Substitutions in a nanobody against a Bacteroidota sorting domain protein

The target was the secretion system C-terminal sorting domain-containing protein from unclassified Bacteroidota.

Target sequence: MALSPNPALNVVKVLNAQEVERVVFYDTLGRKLASFTQDFETLEISNLPKGILLVEIGTLQGQTEIFKLLKI

Starting nanobody, numbered sequentially along the chain: QVQLVESGGGLVQPGGSLRLSCAASGFTGSIIFMGWYRQAPGKQRELVARFWVGGGTNYADSVKGRFTISGDNAKNTVYLQMNSLKPEDTAVYYCNALIESAVDPFDINQYWGQGTQVTVSS

Predicted complex (target, then binder):
Amino acid sequence: MALSPNPALNVVKVLNAQEVERVVFYDTLGRKLASFTQDFETLEISNLPKGILLVEIGTLQGQTEIFKLLKI
Amino acid sequence: QVQLVESGGGLVQPGGSLRLSCAASGFTGSIIFMGWYRQAPGKQRELVARFWVGGGTNYADSVKGRFTISGDNAKNTVYLQMNSLKPEDTAVYYCNALIESAVDPFDINQYWGQGTQVTVSS
């Protein structure tokens, strides 16, 4: 799985998202900024703060991965 | 090389308590979070609790009110106080940390401990 584009301005897509059940965005202080349970090809992030965001992707199989995203 | 060392696992009766510890070493950057996942036989690994150095916490619904995560940022150590333990809590508990590089803020990586067994059985 991967996120595209990175850096991202308004929208990000989860690549190879067939097993994804949730995507959660955090700042580096642990504040939850957004949570998505569908439409992983078009995650709307225009209202999230600029800078480094941490993106947690959870799968139907119970795997959890953390990705870095630069929001511009 | 980053090392996460867990301790505090063991055998306990239902209703009992355990306290897990995990200390991180071997890095030059900054810890963003430390936490615990668990994996029972035949089940997938699941998040139990996460402690963010910035002050936030996350808990699985199944442990809310029974488990408390805390950290000592000066010691790069996280603790999991597990109260009112149930047979369903039996699992290998893995320490997890997200650490950013001291030289490149985009170089952020996840690390895992070797795991500590918690068994809740009469």

Every structure and every effect on binding was computed by a model, and none was measured.

1. The first mutant combined p.Phe33Ile and p.Trp52Glu. Binder Phe33 had rested on target Ile66, and Trp52 on target Tyr26, Thr28, Leu29, Gly30 and Leu54. The model suggested that the pair left affinity far lower, so the starting nanobody remained the working design. No reliable pose emerged. A carboxylate probably suited this largely nonpolar patch poorly, although the two substitutions were not separated.

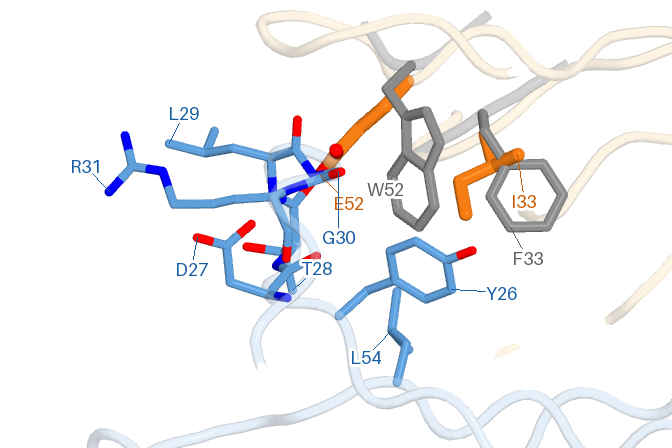
Substitutions p.Trp52Glu and p.Phe33Ile laid onto the earlier pose near target Tyr26, Leu29 and Leu54, with old side chains gray, new ones orange and target residues blue. These views use one predicted model apiece and draw its polar contacts as dashes; a bond that most other predictions lack is treated as absent in the text.

2. Here p.Phe33Ile was paired with p.Asn58Val. Phe33 had contacted target Ile66, while Asn58 had only grazed target Tyr26. The mutant was expected to bind more weakly than the working design and was dropped. The model could not place it with confidence, so no contacts explained the loss.

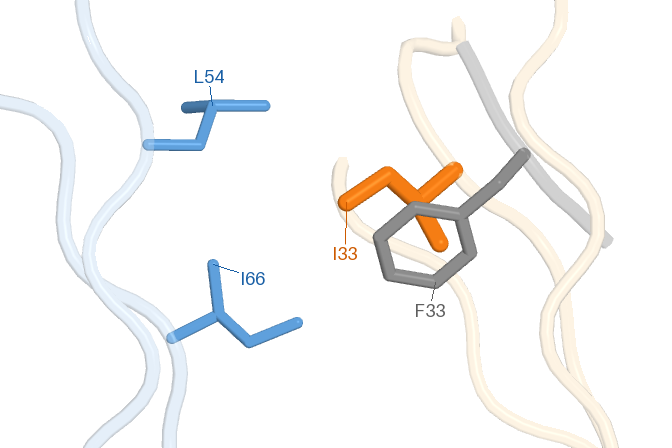
Substitution p.Phe33Ile beside target Leu54 and Ile66.

3. This mutant carried p.Ile32Gly and p.Leu98Arg. Ile32 had brushed target Thr28 and Leu54, and Leu98 had leaned on that same leucine. The model estimated that the pair greatly diminished binding, and it was set aside. The pose was uncertain. Glycine may have loosened CDR1, or arginine may have brought a charge onto a hydrophobic surface.

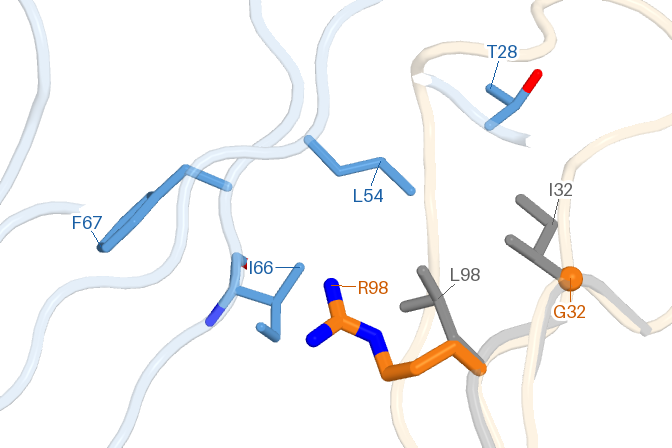
Substitutions p.Leu98Arg and p.Ile32Gly laid onto the earlier pose near target Thr28, Leu54 and Ile66.

4. Substitution p.Phe106Trp changed a CDR3 residue that had lain against target Ile52 and Leu70, with a backbone hydrogen bond to target Lys68. The predicted outcome was a gain in binding, and this became the working design. Trp106 kept those contacts and also packed against target Lys68 and Leu69, so the larger ring probably covered the strand more fully. Elsewhere, binder Asn58 gained a hydrogen bond to target Tyr26, and binder Tyr37 left target Thr64.

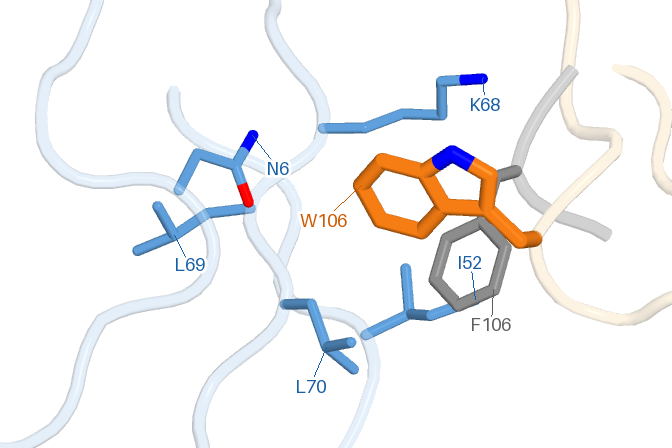
Substitution p.Phe106Trp among target Ile52, Lys68, Leu69 and Leu70.

5. Next came p.Phe33Tyr, p.Trp52Asp and p.Gly54Ser. Phe33 had touched target Ile66, Trp52 had covered target Tyr26, Leu29, Gly30 and Leu54, and Gly54 had skimmed target Leu29. With all three in the binder, predicted affinity fell steeply, and none was kept. No dependable pose was found. As in mutant 1, an acid replacing the indole at 52 was a plausible cause.

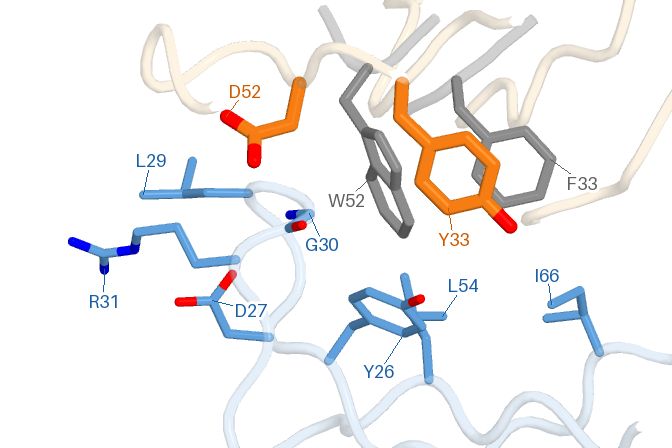
Substitutions p.Trp52Asp and p.Phe33Tyr near target Tyr26, Leu29, Leu54 and Ile66.

6. This mutant joined p.Trp52Ile to p.Gln110His. Trp52 had spanned the target patch around Tyr26 and Leu54, while Gln110 had packed against target Ile66 and hydrogen-bonded to its backbone. The model put affinity far lower than before, and the pair was discarded. The binding mode was unresolved. Hydrophobicity without a broad ring may have been insufficient at 52, though histidine could also have contributed.

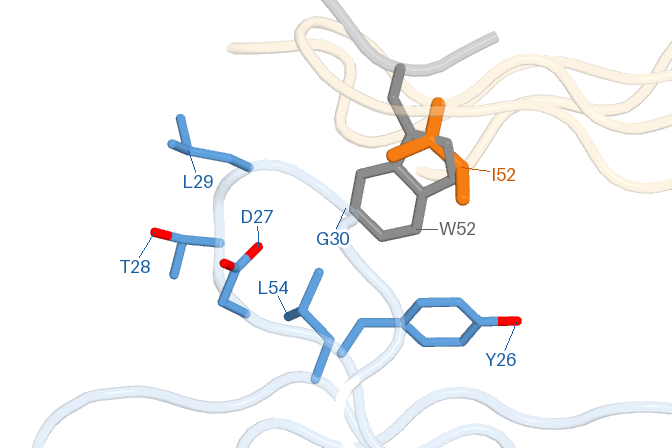
Substitution p.Trp52Ile facing target Tyr26, Leu29, Gly30 and Leu54.

7. Substitution p.Asn58Lys replaced a CDR2 residue that had hydrogen-bonded to target Tyr26. Weaker binding was expected of this mutant, so asparagine stayed. Lys58 formed a salt bridge with target Glu56 but also lay close to target Arg22. Binder Trp52 lost its packing against target Leu29, as did binder Gln110 against target Ile66. Charge repulsion and the lost contacts probably outweighed the new ion pair.

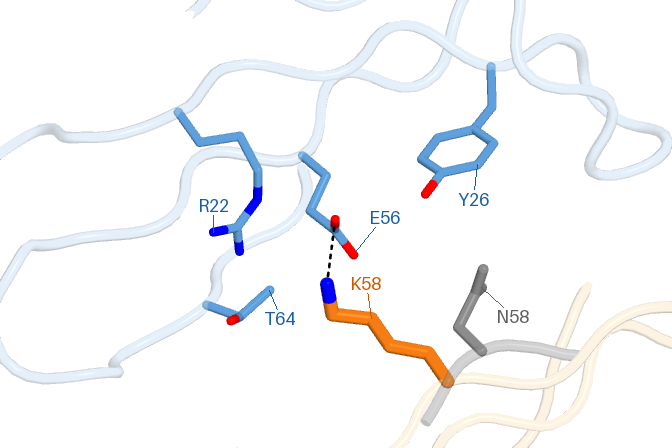
Substitution p.Asn58Lys near target Arg22, Tyr26 and Glu56.

8. Two tryptophans were exchanged through p.Trp52Asn and p.Trp106Tyr. Trp52 had covered target Tyr26, Leu29, Gly30 and Leu54, and Trp106 had covered target Ile52 and Lys68 through Leu70. The model estimated that binding diminished, and both tryptophans were retained. Asn52 scarcely reached target Tyr26 and Gly30, while Tyr106 made only the contacts phenylalanine had made. Both smaller side chains probably buried less surface, which new packing by binder Ile32 and Phe33 may have partly offset.

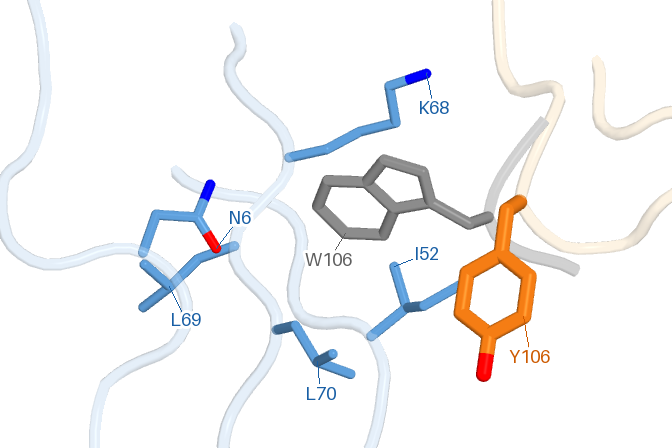
Substitution p.Trp106Tyr beside target Ile52, Lys68 and Leu70.

9. This mutant combined p.Ile32Leu, p.Phe33Trp and p.Leu98Ala. The old residues had contacted target Thr28, Ile66 and Leu54, respectively. The computed outcome was a gain in binding, and all three entered the working design. Leu32 now met target Leu54, Trp33 stayed on target Ile66, and Ala98 had no persistent contact. The pose shifted, creating hydrogen bonds from binder Tyr37 to target Glu56 and from binder Gln44 and Gly56 to the backbone of target Leu60 and Leu29, respectively. Some contacts were lost, including the bond from binder Asn58 to target Tyr26. The new seating may have explained the gain, but this mutant alone could not assign it to one substitution.

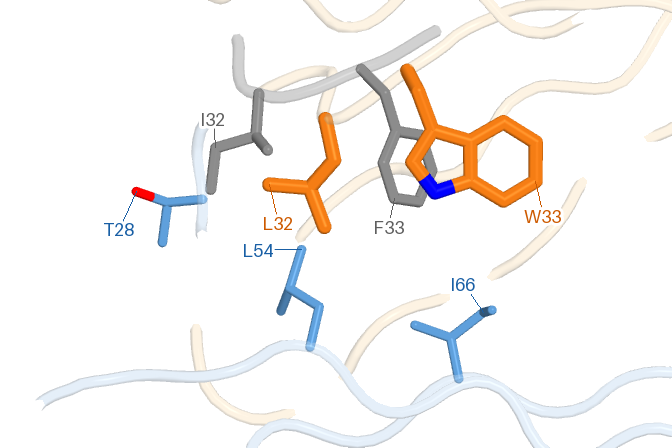
Substitutions p.Ile32Leu and p.Phe33Trp near target Thr28, Leu54 and Ile66.

10. Substitution p.Ile108Leu altered a CDR3 side chain that had sat against target Ile66 and Lys68. When it was introduced, modelled affinity fell, and isoleucine was kept. Leu108 touched the same residues, so the contacts did not explain the result. The beta-branched shape of isoleucine may have fitted the strand better.

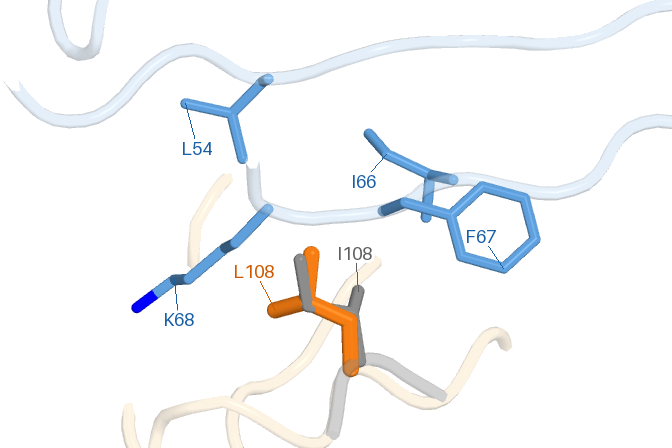
Substitution p.Ile108Leu alongside target Ile66, Phe67 and Lys68.

11. Here p.Gly56Ala accompanied p.Pro105Val. Gly56 had made a backbone-to-backbone hydrogen bond with target Leu29, and the backbone of Pro105 had bonded to target Lys68. The model suggested lower affinity, and neither was carried forward. Val105 preserved its bond, whereas Ala56 lost the bond to target Leu29 and pressed on target Gly30. That close backbone approach may have required glycine, although removing proline could also have loosened CDR3.

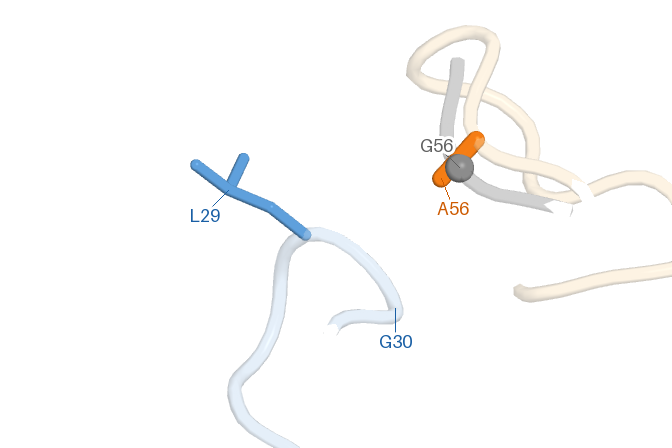
Substitution p.Gly56Ala next to target Leu29 and Gly30.

12. This mutant carried p.Trp52Tyr, p.Pro105Gln and p.Gln110Lys. Trp52 had covered the patch around target Tyr26, Pro105 had bonded to target Lys68, and Gln110 had hydrogen-bonded to target Thr64 while touching target Ile66. It was expected to bind far more weakly and was dropped. No trustworthy pose was obtained. Keeping an aromatic ring at 52 did not suffice in this combination, though any of the three changes could have been responsible.

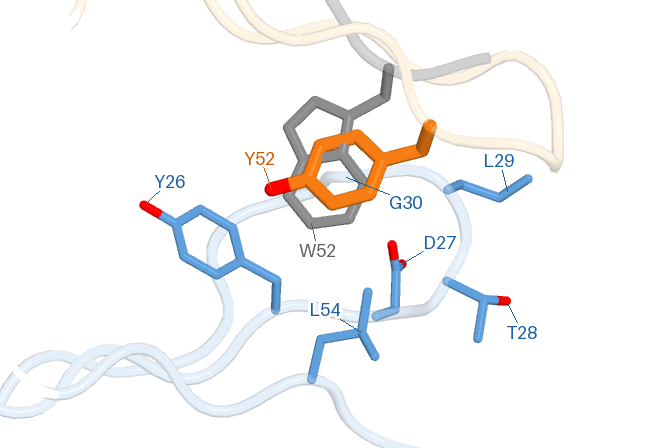
Substitution p.Trp52Tyr near target Tyr26, Leu29, Gly30 and Leu54.

13. Both p.Arg50Gln and p.Gly56Ser lay in CDR2. Arg50 had formed a salt bridge with target Glu56 and a hydrogen bond to target Tyr26, and Gly56 had bonded to target Leu29. By the model's estimate, binding was sharply diminished, and the working design stood. Gln50 hardly reached either partner, while Ser56 still hydrogen-bonded to the backbone of target Leu29. Losing arginine's charge and reach seemed the likelier cause, but was not tested alone.

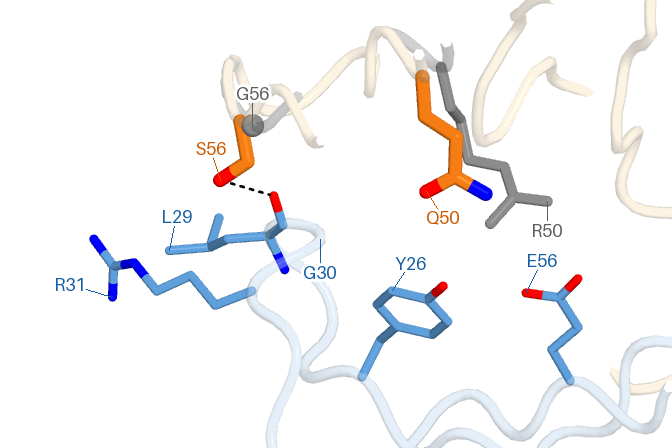
Substitutions p.Gly56Ser and p.Arg50Gln with target Tyr26, Leu29 and Glu56.

14. Next, p.Gly56Met was combined with p.Trp106Gly. Gly56 had bonded to target Leu29, and Trp106 had lain across target Ile52 and Lys68 through Leu70. The predicted outcome was a large loss of binding, and both were rejected. Met56 met target Gly30 and Arg31 without the backbone bond, and Gly106 only grazed target Lys68, which binder Glu100 and Pro105 also released. Stripping away the ring probably cost CDR3 an anchor, with methionine perhaps adding to the loss.

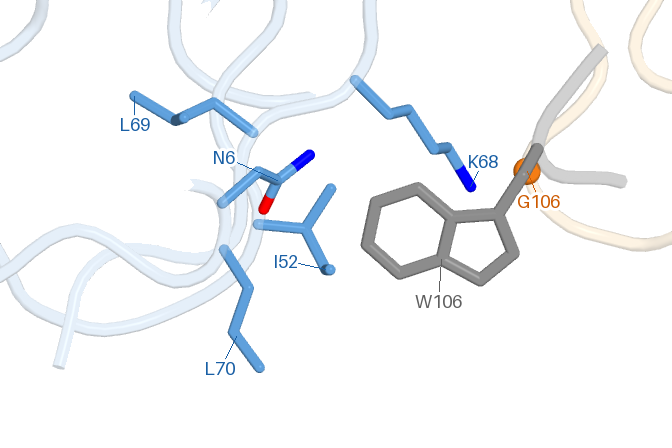
Substitution p.Trp106Gly opposite target Ile52, Lys68, Leu69 and Leu70.

15. This mutant brought together p.Leu32Phe, p.Trp33Lys and p.Ile108Val. Leu32 had contacted target Leu54, Trp33 target Ile66, and Ile108 target Ile66 and Lys68. With these in place, computed affinity dropped steeply, and none was adopted. The model settled on no convincing pose. A lysine facing hydrophobic target Ile66 was one possible reason, and altered packing at the other two positions was another.

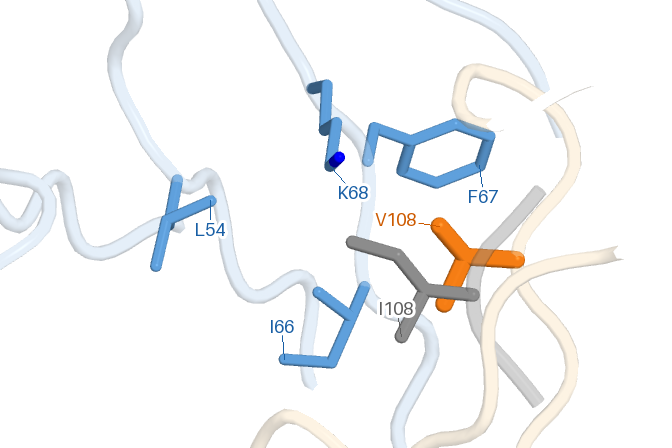
Substitution p.Ile108Val near target Ile66, Phe67 and Lys68.

16. The substitutions were p.Leu32Val, p.Asn58Gln and p.Ile108Leu. Leu32 had rested on target Leu54, Asn58 had bonded to the backbone of target Gly30, and Ile108 had touched target Ile66 and Lys68. The model suggested much lower affinity, so the working design was unchanged. Val32 nearly lost contact, Gln58 switched to target Tyr26, and Leu108 kept only target Ile66. Leucine at 108 had been unfavorable alone, and the other changes probably compounded its effect.

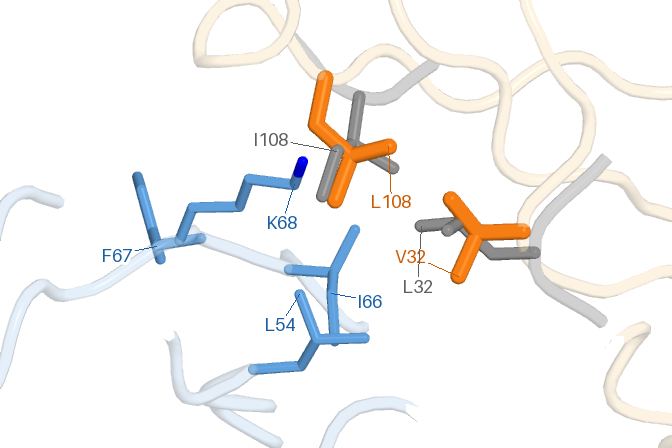
Substitutions p.Ile108Leu and p.Leu32Val around target Leu54, Ile66 and Lys68.

17. Substitutions p.Leu32Ile and p.Trp33Phe returned CDR1 to its starting sequence. Leu32 had touched target Leu54, and Trp33 target Ile66. The mutant was expected to bind more tightly and became the working design. Both positions kept their partners, so the contacts offered no explanation. This design differed from mutant 4 only by p.Leu98Ala, which suggested that alanine had driven the gain in mutant 9.

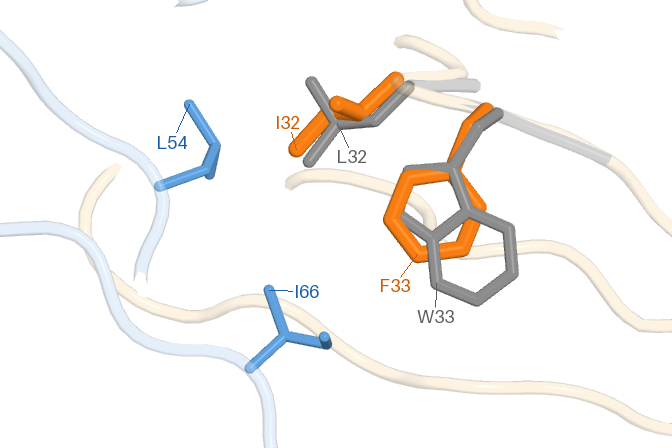
Substitutions p.Leu32Ile and p.Trp33Phe beside target Leu54 and Ile66.

18. This mutant paired p.Gly54Ser with p.Ile108Phe. Gly54 had skimmed target Leu29, and Ile108 had packed against target Ile66 and Lys68. The model estimated greatly diminished binding, and neither was kept. Ser54 hydrogen-bonded to the backbone of target Leu29, and Phe108 additionally reached target Phe67. However, binder Gly56 lost its bond to target Leu29, and binder Ile32 left target Leu54. The added bulk may have displaced more useful contacts.

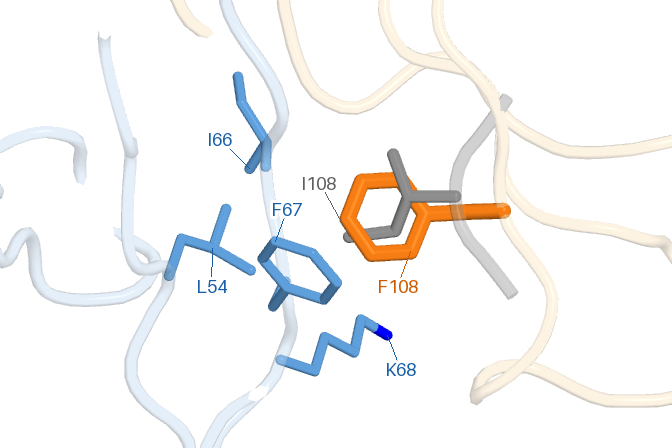
Substitution p.Ile108Phe against target Ile66, Phe67 and Lys68.

19. Substitutions p.Ala98Leu and p.Asp107Leu changed two CDR3 residues that had made no lasting contact with the target. The predicted outcome was a gain in binding, and both were kept. Leu98 now packed against target Ile66, Leu107 still had no steady partner, and binder Ile32 lost contact with target Leu54. The leucine at 98 may have added useful packing, but it had been less favorable than alanine while Asp107 was present. The only difference from mutant 4 was p.Asp107Leu, which pointed to an indirect benefit, perhaps through loop shape or charge.

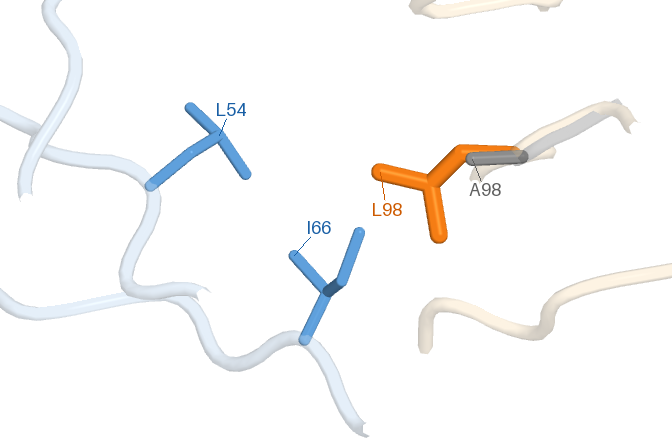
Substitution p.Ala98Leu near target Leu54 and Ile66.

Mutant 19 was the best design overall, with a confidently modelled interface and predicted binding far better than that of the starting nanobody. After the reversions, its net substitutions were p.Phe106Trp and p.Asp107Leu.

Final sequence: QVQLVESGGGLVQPGGSLRLSCAASGFTGSIIFMGWYRQAPGKQRELVARFWVGGGTNYADSVKGRFTISGDNAKNTVYLQMNSLKPEDTAVYYCNALIESAVDPWLINQYWGQGTQVTVSS

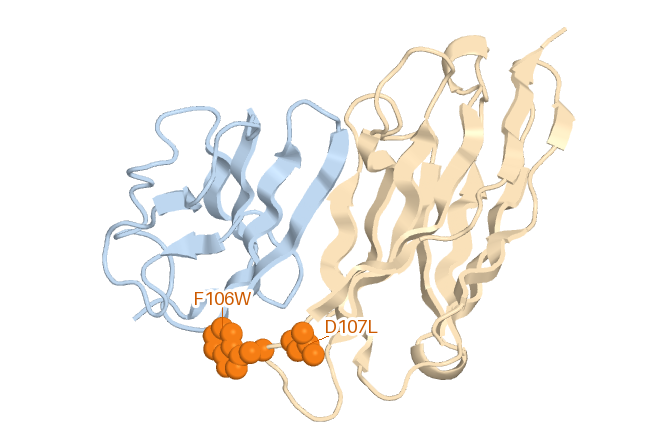
The whole final complex, with the target pale blue, the binder pale orange and the side chains changed by p.Phe106Trp and p.Asp107Leu as orange spheres.

The predictions favored a binder that covered the target's hydrophobic strand surface with closely fitting side chains. Tryptophan was preferred at binder position 106, over target Ile52 and Lys68 through Leu70, and isoleucine at 108, along target Ile66 through Lys68. Binder Phe33 and Leu98 completed the packing around target Ile66, while leucine was preferred to aspartate at 107 despite making no steady contact. Binder Trp52 spanned target Tyr26, Leu54 and the loop from Thr28 to Gly30. Every mutant that replaced it fared worse, although each also carried other substitutions.

Around this core, the favored polar contacts joined binder Arg50 to target Glu56 and Tyr26, and binder Glu100 and the Pro105 backbone to target Lys68. Binder Gln44, Gly56, Asn58 and Gln110 hydrogen-bonded to the target's backbone. The predictions argued against lysine at binder position 58, near target Arg22, and against leucine at 108. Less directly, the combined mutants argued against charges at binder positions 33, 52 and 98, smaller residues at 50, 52 and 106, and any of the side chains tried in place of the glycines at 54 and 56.